Engineer: The target is the co-chaperone DjlA N-terminal domain-containing protein from Leeia: MKHYALNSPEAMARILAMMIITDADVHPHEIELLDELNIYDVIGISRESFTQVFHDYLGDLSDEMDAEGHVQLVSSARLDEMLDCVTDPKKRLLTAAILLDISKSDHDLSEVEIAVFQHILAHWHITLDDIQSAMSEL

The starting nanobody, numbered sequentially along its chain, is: QVQLVESGGALVQPGGSLRLSCAASGFRSLRRVLRWYRQAPGKEREWVAGMTMFLGETSYEDSVKGRFTISRDDARNTVYLQMNSLKPEDTAVYYCNVKIGRDYWGQGTQVTVSS

Folding the sequences together gives this model.
Amino acid sequence: MKHYALNSPEAMARILAMMIITDADVHPHEIELLDELNIYDVIGISRESFTQVFHDYLGDLSDEMDAEGHVQLVSSARLDEMLDCVTDPKKRLLTAAILLDISKSDHDLSEVEIAVFQHILAHWHITLDDIQSAMSEL
Amino acid sequence: QVQLVESGGALVQPGGSLRLSCAASGFRSLRRVLRWYRQAPGKEREWVAGMTMFLGETSYEDSVKGRFTISRDDARNTVYLQMNSLKPEDTAVYYCNVKIGRDYWGQGTQVTVSS
Repeated sequence: MKHYALNSPEAMARILAMMIITDADVHPHEIELLDELNIYDVIGISRESFTQVFHDYLGDLSDEMDAEGHVQLVSSARLDEMLDCVTDPKKRLLTAAILLDISKSDHDLSEVEIAVFQHILAHWHITLDDIQSAMSEL
Repeated sequence: QVQLVESGGALVQPGGSLRLSCAASGFRSLRRVLRWYRQAPGKEREWVAGMTMFLGETSYEDSVKGRFTISRDDARNTVYLQMNSLKPEDTAVYYCNVKIGRDYWGQGTQVTVSS
């Protein structure tokens, strides 16, 4: 798996990319949603660099293919390794809030996406109340 | 509704200091960046400084680095621009800005640096 610096924009972006791919049905609206949610500015990554992170993640999945061309889109070991690259509590909370906003915009959220999101919250020790408090209006 | 209200603009001598305020309300701040821009007479509006509202990460245009500091109060209602070592070329109307689909601007506050 490609190495990113701890708490880097790329480490956060890779988690977002994994969730987008987990749907297995990447629509242009999901990419447009990132602009609408102001993701690039708030995590400090350019659209070009995010696209590179996305491609690098697809390459990492390809490297995990078995002899029959099968790969797990989500593995607990890969997910935990990625989550451990974001150690700052505020960055964890921001990432979780962005994932929730993405899920709210997609009415066809799969059982896999829900399970992955719950796993992320459990791994980082974040509750939905924590996210809702962070999303409070000024 | 989104409200941004700048204040603190004044006439100061070169080398002086000012603190500008932006009172901000009517939006969720988690995914927002609050920015200061300025516009000198006859020039285009230019970016000065920015702060990610949740993480508090700051960035500055090169000509103001080390002289200007963006910050916010604990209540998270007001963002400040502390301007030190002011120069005549800092003379401008200063605006705070947030983008929520589209750009929102305050009314601006005039800073004049002159002897």

Analyst: All structures and outcomes here are computed predictions, plausible but unverified by measurement.

Engineer: Does the R31L mutant bind more tightly or more loosely than the starting sequence?

Analyst: Far more loosely, by prediction. Arg31 in CDR1 forms a salt bridge with target Asp101 and hydrogen-bonds to the backbone of target Leu37. Leucine's side chain can do neither, which may be why the mutant has no reliable pose.

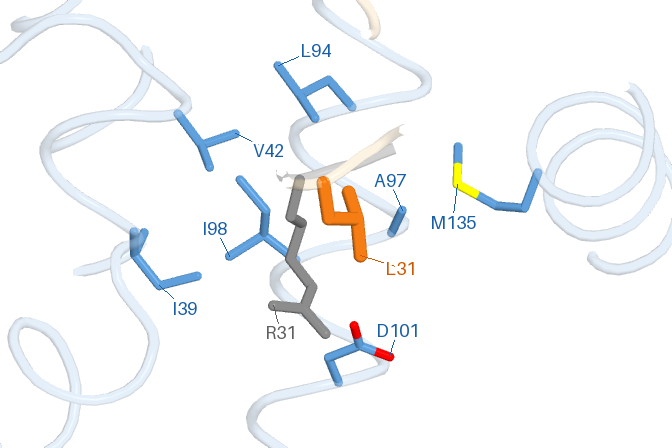
R31L near target Ile39, Ile98 and Asp101, with the old side chain gray, the new one orange and target residues blue. Each close-up shows one of several predicted models, with close polar atoms joined by dashes; the text follows the consensus of the predictions, so the two can differ.

Engineer: I'm thinking about F27W/R35V. Worth it?

Analyst: Probably not; binding is predicted to fall sharply. In CDR1, Phe27 rests against target Leu138, their backbones hydrogen-bonded, while Arg35 pairs with target Asp41. The mutant cannot be placed with confidence, and either substitution could be responsible.

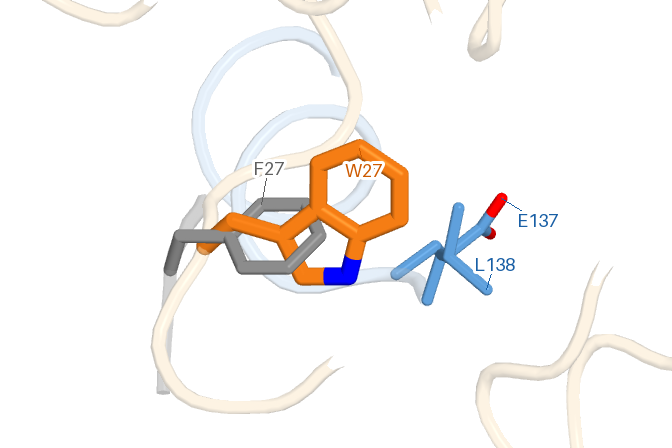
F27W beside target Glu137 and Leu138.

Engineer: Is R28L likely to strengthen binding?

Analyst: No, it is expected to weaken it greatly. Arg28 in CDR1 lies against target Met135 and Glu137 and hydrogen-bonds to the Met135 backbone. No dependable pose emerges with leucine, perhaps because this spot suits a long polar side chain.

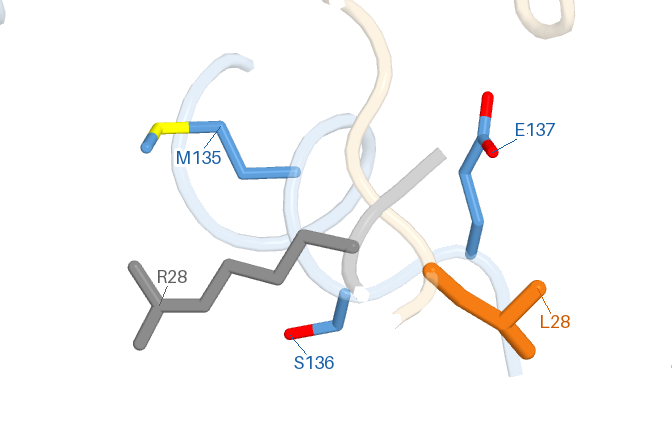
R28L beside target Met135, Ser136 and Glu137.

Engineer: Does F54V do anything to binding at all?

Analyst: Yes, it weakens predicted binding severely. Phe54 in CDR2 nestles against target Lys90, Leu93, Leu94 and Ala134. The mutant's placement is uncertain; valine is probably too small to cover this largely hydrophobic helical surface.

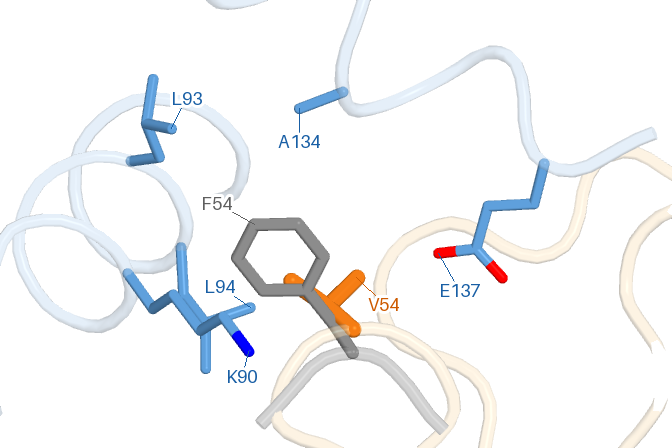
F54V among target Lys90, Leu93, Leu94 and Ala134.

Engineer: Would G26Q hurt how the binder sticks?

Analyst: Yes, it's predicted to hurt badly, leaving no convincing pose. Gly26 in CDR1 only grazes target Glu137 and Leu138, so its contacts don't explain the loss.

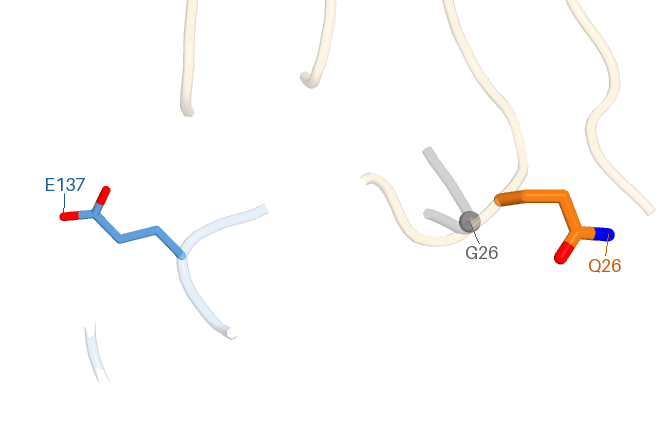
G26Q near target Glu137.

Engineer: Does V33T improve binding?

Analyst: No, modelled binding is much worse. Val33 in CDR1 sits against target Asp41. Threonine is similar in size but replaces a methyl with a hydroxyl, which may be costly to bury. There is no trustworthy mutant pose to check that against.

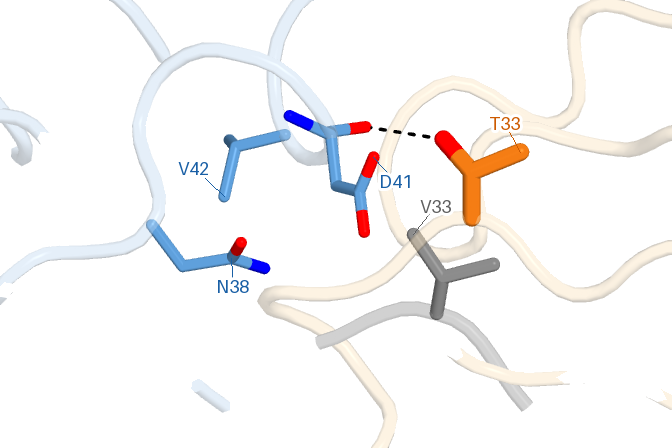
V33T beside target Asn38, Asp41 and Val42.

Engineer: Is F27Y/F54E tighter or looser than the parent sequence?

Analyst: Much looser in the prediction, with no settled pose. Binder Phe27, next to target Leu138, gains a hydroxyl, while binder Phe54 gives way to a charge beside target Leu93 and Leu94. The latter looks harsher chemically, but their effects aren't separated.

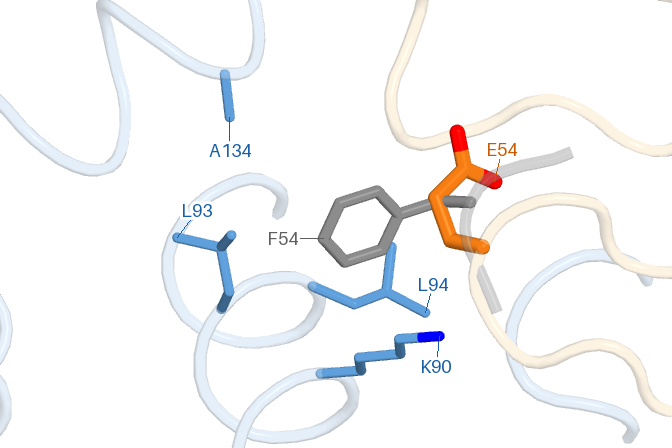
F54E among target Lys90, Leu93, Leu94 and Ala134.

Engineer: Is L55D worth making?

Analyst: Probably not; a large drop in binding is predicted. Leu55 in CDR2 leans on target Lys90, Lys91 and Leu94. Despite those lysines, aspartate yields no clear binding arrangement, suggesting that this position needs nonpolar contact more than an opposite charge.

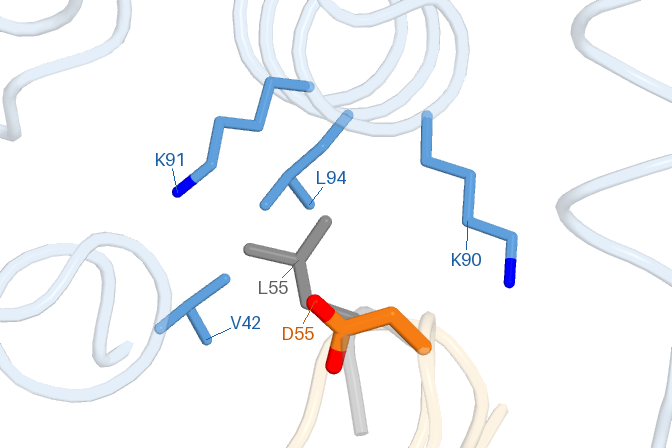
L55D near target Val42, Lys90, Lys91 and Leu94.

Engineer: Is R31Y likely to strengthen binding?

Analyst: Yes, a large gain is predicted, and this becomes the parent sequence. Binder Tyr31 trades arginine's salt bridge with target Asp101 for a hydrogen bond, and also bonds to the backbones of target Ala97 and Ile98. It keeps touching target Leu37 and adds Ile39, Val42, Leu94 and Ile98. A ring with a polar tip probably satisfies both the greasy and polar parts of this pocket.

Elsewhere, binder Val33 gains contact with target Val42, and binder Lys99 with target Asn38. The improvement comes even though binder Phe27 and Arg28 lose their hydrogen bonds and binder Arg72 approaches the like-charged target Lys90.

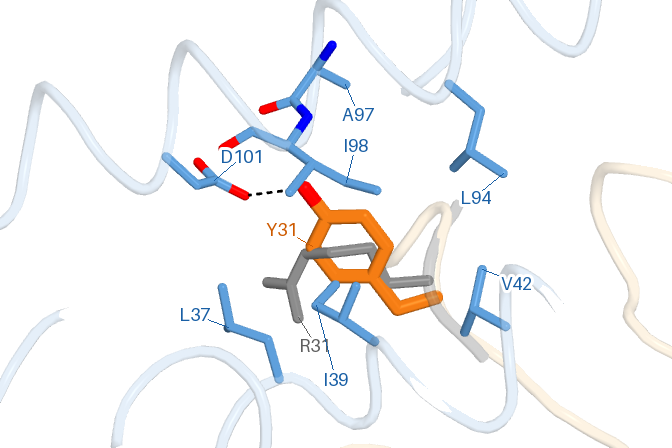
R31Y among target Leu37, Ile39, Val42, Leu94, Ala97, Ile98 and Asp101.

Engineer: Does F27L/Y31P affect binding at all?

Analyst: Yes, computed binding weakens drastically, and no credible pose remains. Binder Phe27 now only brushes target Leu138, whereas Tyr31 fills the pocket. Proline removes that ring and hydroxyl and constrains the backbone, making it the likelier cause, though it isn't tried alone.

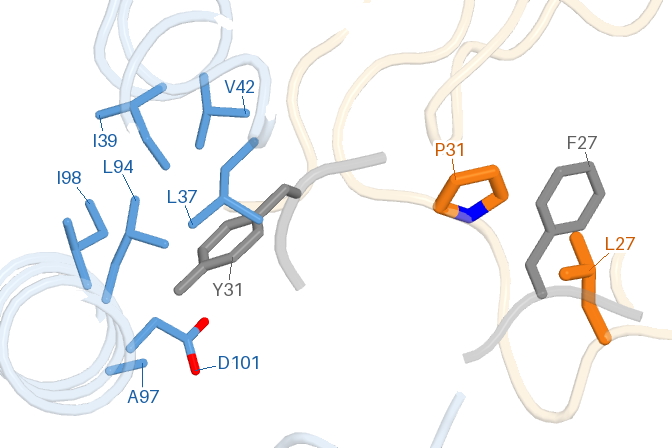
F27L/Y31P laid onto the earlier design's pose, near target Leu37, Ile98 and Asp101.

Engineer: Would G101A hurt binding?

Analyst: Yes, it's predicted to hurt. Gly101 in CDR3 makes only glancing contact with target Glu36, and so does alanine, so the contacts offer no explanation.

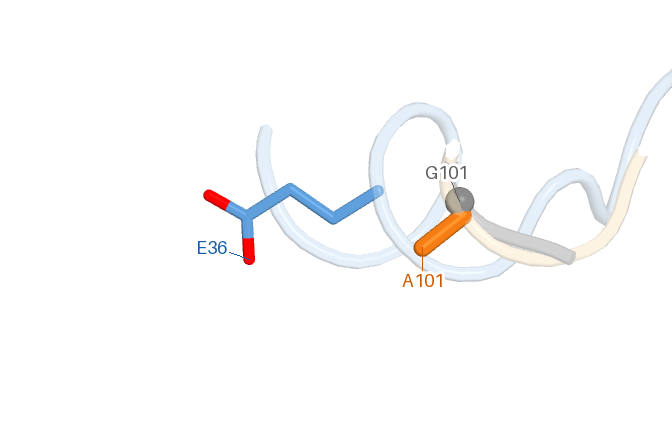
G101A beside target Glu36.

Engineer: Does G101R improve binding?

Analyst: No, it's predicted to be roughly neutral, so glycine stays. Arginine turns the faint contact with target Glu36 into a salt bridge, but the cost of ordering and desolvating a long charged side chain may cancel the benefit.

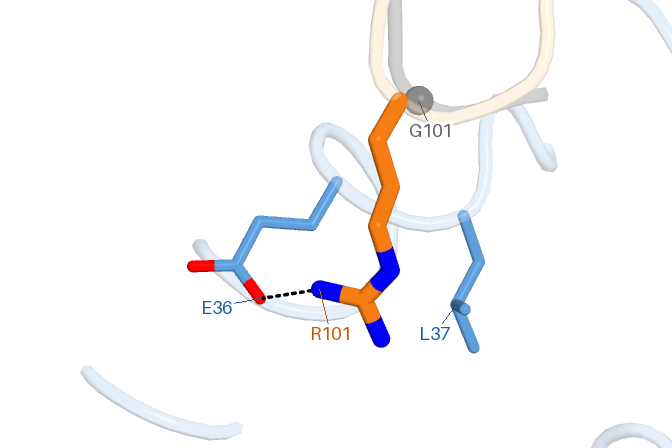
G101R beside target Glu36 and Leu37.

Engineer: Does T52V bind more tightly or more loosely than the parent sequence?

Analyst: More tightly, as modelled, and it is carried forward. Both threonine and valine at this CDR2 position press against target Val42. The partner is unchanged, but a methyl probably suits that nonpolar neighbour better than a hydroxyl does.

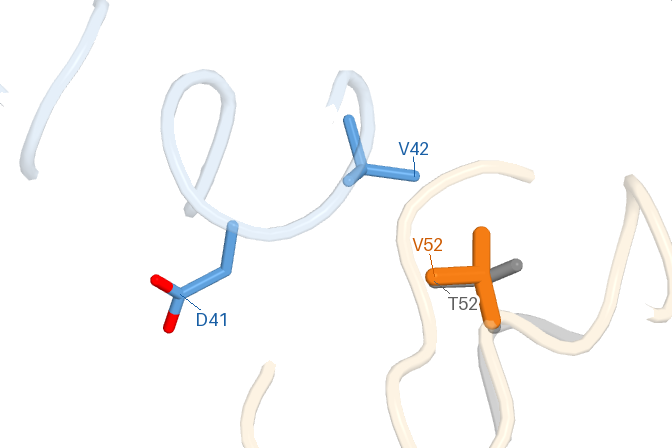
T52V beside target Asp41 and Val42.

Engineer: What about L30I? Worth it?

Analyst: Not for binding; no real change is expected, and leucine stays. Either CDR1 side chain touches target Ala134 and Met135. Isoleucine exchanges target Leu138 for Leu94, apparently an even hydrophobic trade.

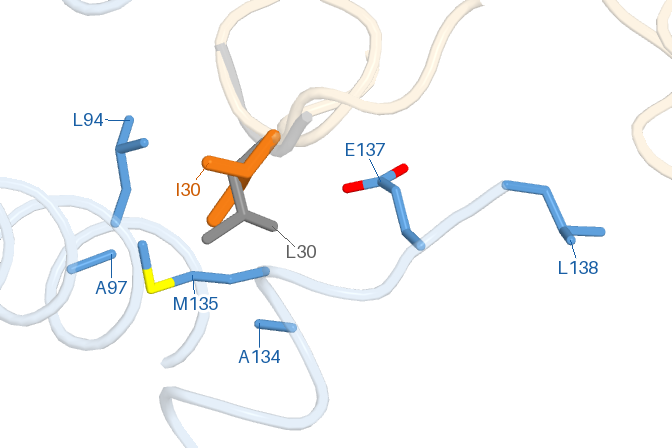
L30I among target Leu94, Ala134, Met135 and Leu138.

Engineer: Is R35N likely to strengthen binding?

Analyst: No, the prediction is about neutral, and the parent sequence stands. Binder Arg35 forms a salt bridge with target Asp41, while asparagine makes no lasting contact. That bridge seems to contribute little here.

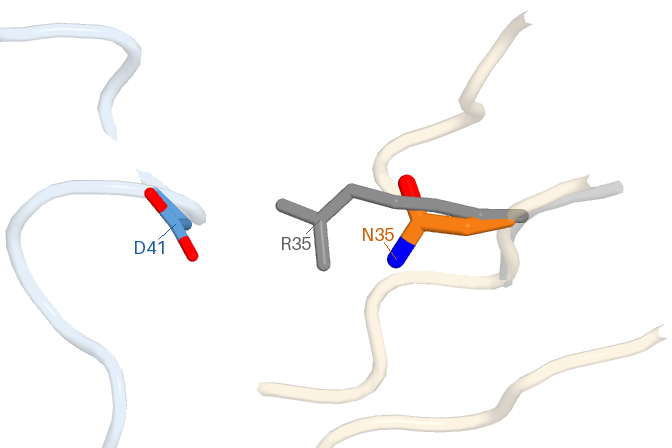
R35N near target Asp41.

Engineer: Does F54P do anything to binding?

Analyst: Yes, it greatly weakens predicted binding. The ring's contacts with target Lys90, Leu93 and Leu94 disappear, and the nanobody shifts so that proline meets target Met135. Binder Leu30 leaves target Ala134 and Met135, and binder Tyr31 loses its hydrogen bond to target Ile98. New contacts from binder Ser29 to target Leu37 and binder Leu55 to target Leu93 apparently cannot compensate, suggesting that Phe54 helps hold the whole orientation.

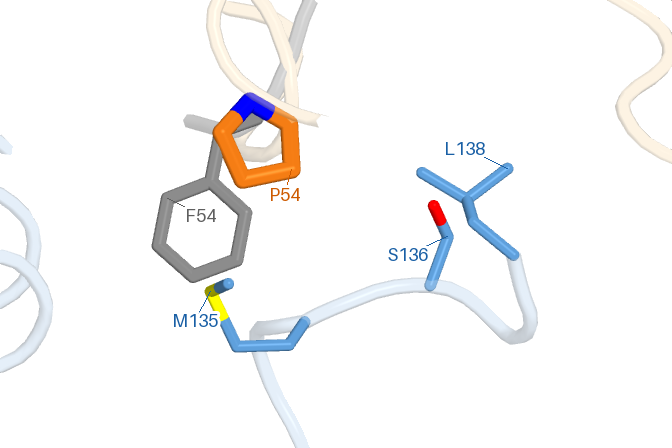
F54P with the old binder laid onto the new pose, near target Met135, Ser136 and Leu138.

Engineer: Would R28K hurt how the binder sticks?

Analyst: No, no real effect is predicted, and arginine stays. In this parent sequence, Arg28 merely skims target Met135, Ser136 and Leu138. Lysine keeps the charge and skims Leu138, so probably little is at stake.

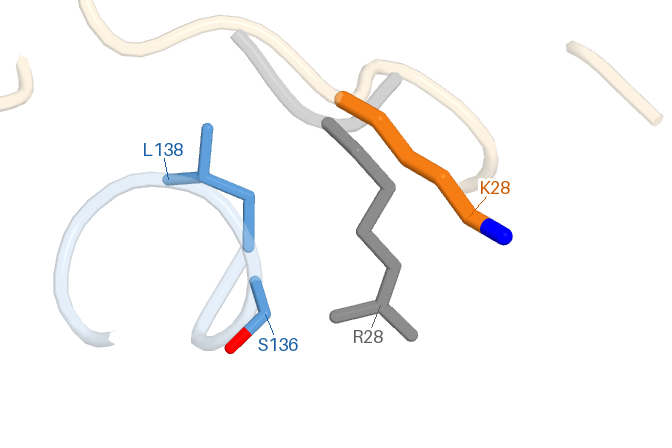
R28K near target Ser136 and Leu138.

Engineer: Does I100A/G101A improve binding?

Analyst: Yes, predicted binding improves, and both substitutions are kept. In CDR3, Ile100 has no persistent target contact, while Ala100 lightly touches target Glu36, Leu37 and Asn38. Binder Gly101 now has a backbone hydrogen bond to Glu36, which fades to a light touch with alanine. These contacts don't readily explain the gain. G101A alone is unfavorable in an earlier parent sequence, and I100A is never isolated, so the benefit could come from I100A or from the combination.

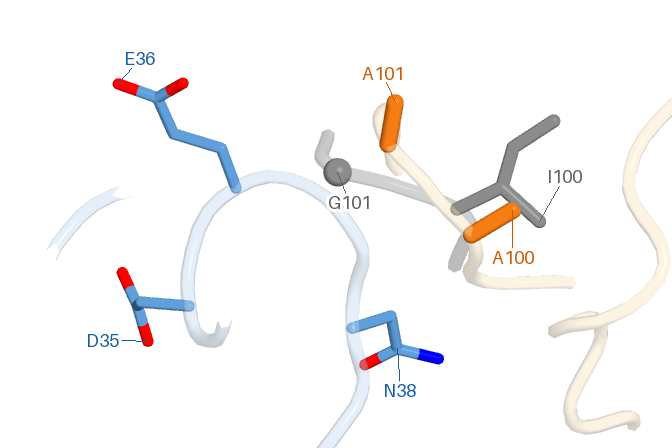
I100A/G101A near target Asp35, Glu36 and Asn38.

Engineer: Which design is best overall?

Analyst: The one carrying R31Y/T52V/I100A/G101A, predicted to bind far better than the start, with a confidently modelled interface: QVQLVESGGALVQPGGSLRLSCAASGFRSLYRVLRWYRQAPGKEREWVAGMVMFLGETSYEDSVKGRFTISRDDARNTVYLQMNSLKPEDTAVYYCNVKAARDYWGQGTQVTVSS

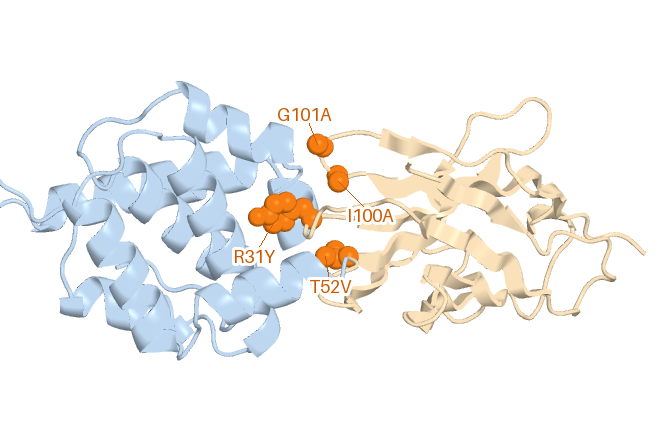
The whole final complex, with the target pale blue, the binder pale orange and side chains that differ from the start as orange spheres.

Engineer: What does this target want from a binder?

Analyst: The predictions favor hydrophobic contact from CDR1 and CDR2, supported by hydrogen bonds. The clearest preference is tyrosine at binder position 31, its ring among target Leu37, Ile39, Val42, Leu94 and Ile98 and its hydroxyl available to Asp101. They also favor aromatic Phe54 and nonpolar Leu55 around target Leu94, valine at binder positions 33 and 52 by target Asp41 and Val42, and leucine or isoleucine at binder position 30. In CDR3, they favor Ala100 and Ala101 together.

They disfavor leucine at binder position 31, valine or proline at 54, aspartate at 55 and threonine at 33. G26Q and R28L are also costly, at least in the starting sequence. Adding a salt bridge to target Glu36 or removing the one to Asp41 changes little, so the predictions favor preserving the nonpolar core over pursuing those charge pairs.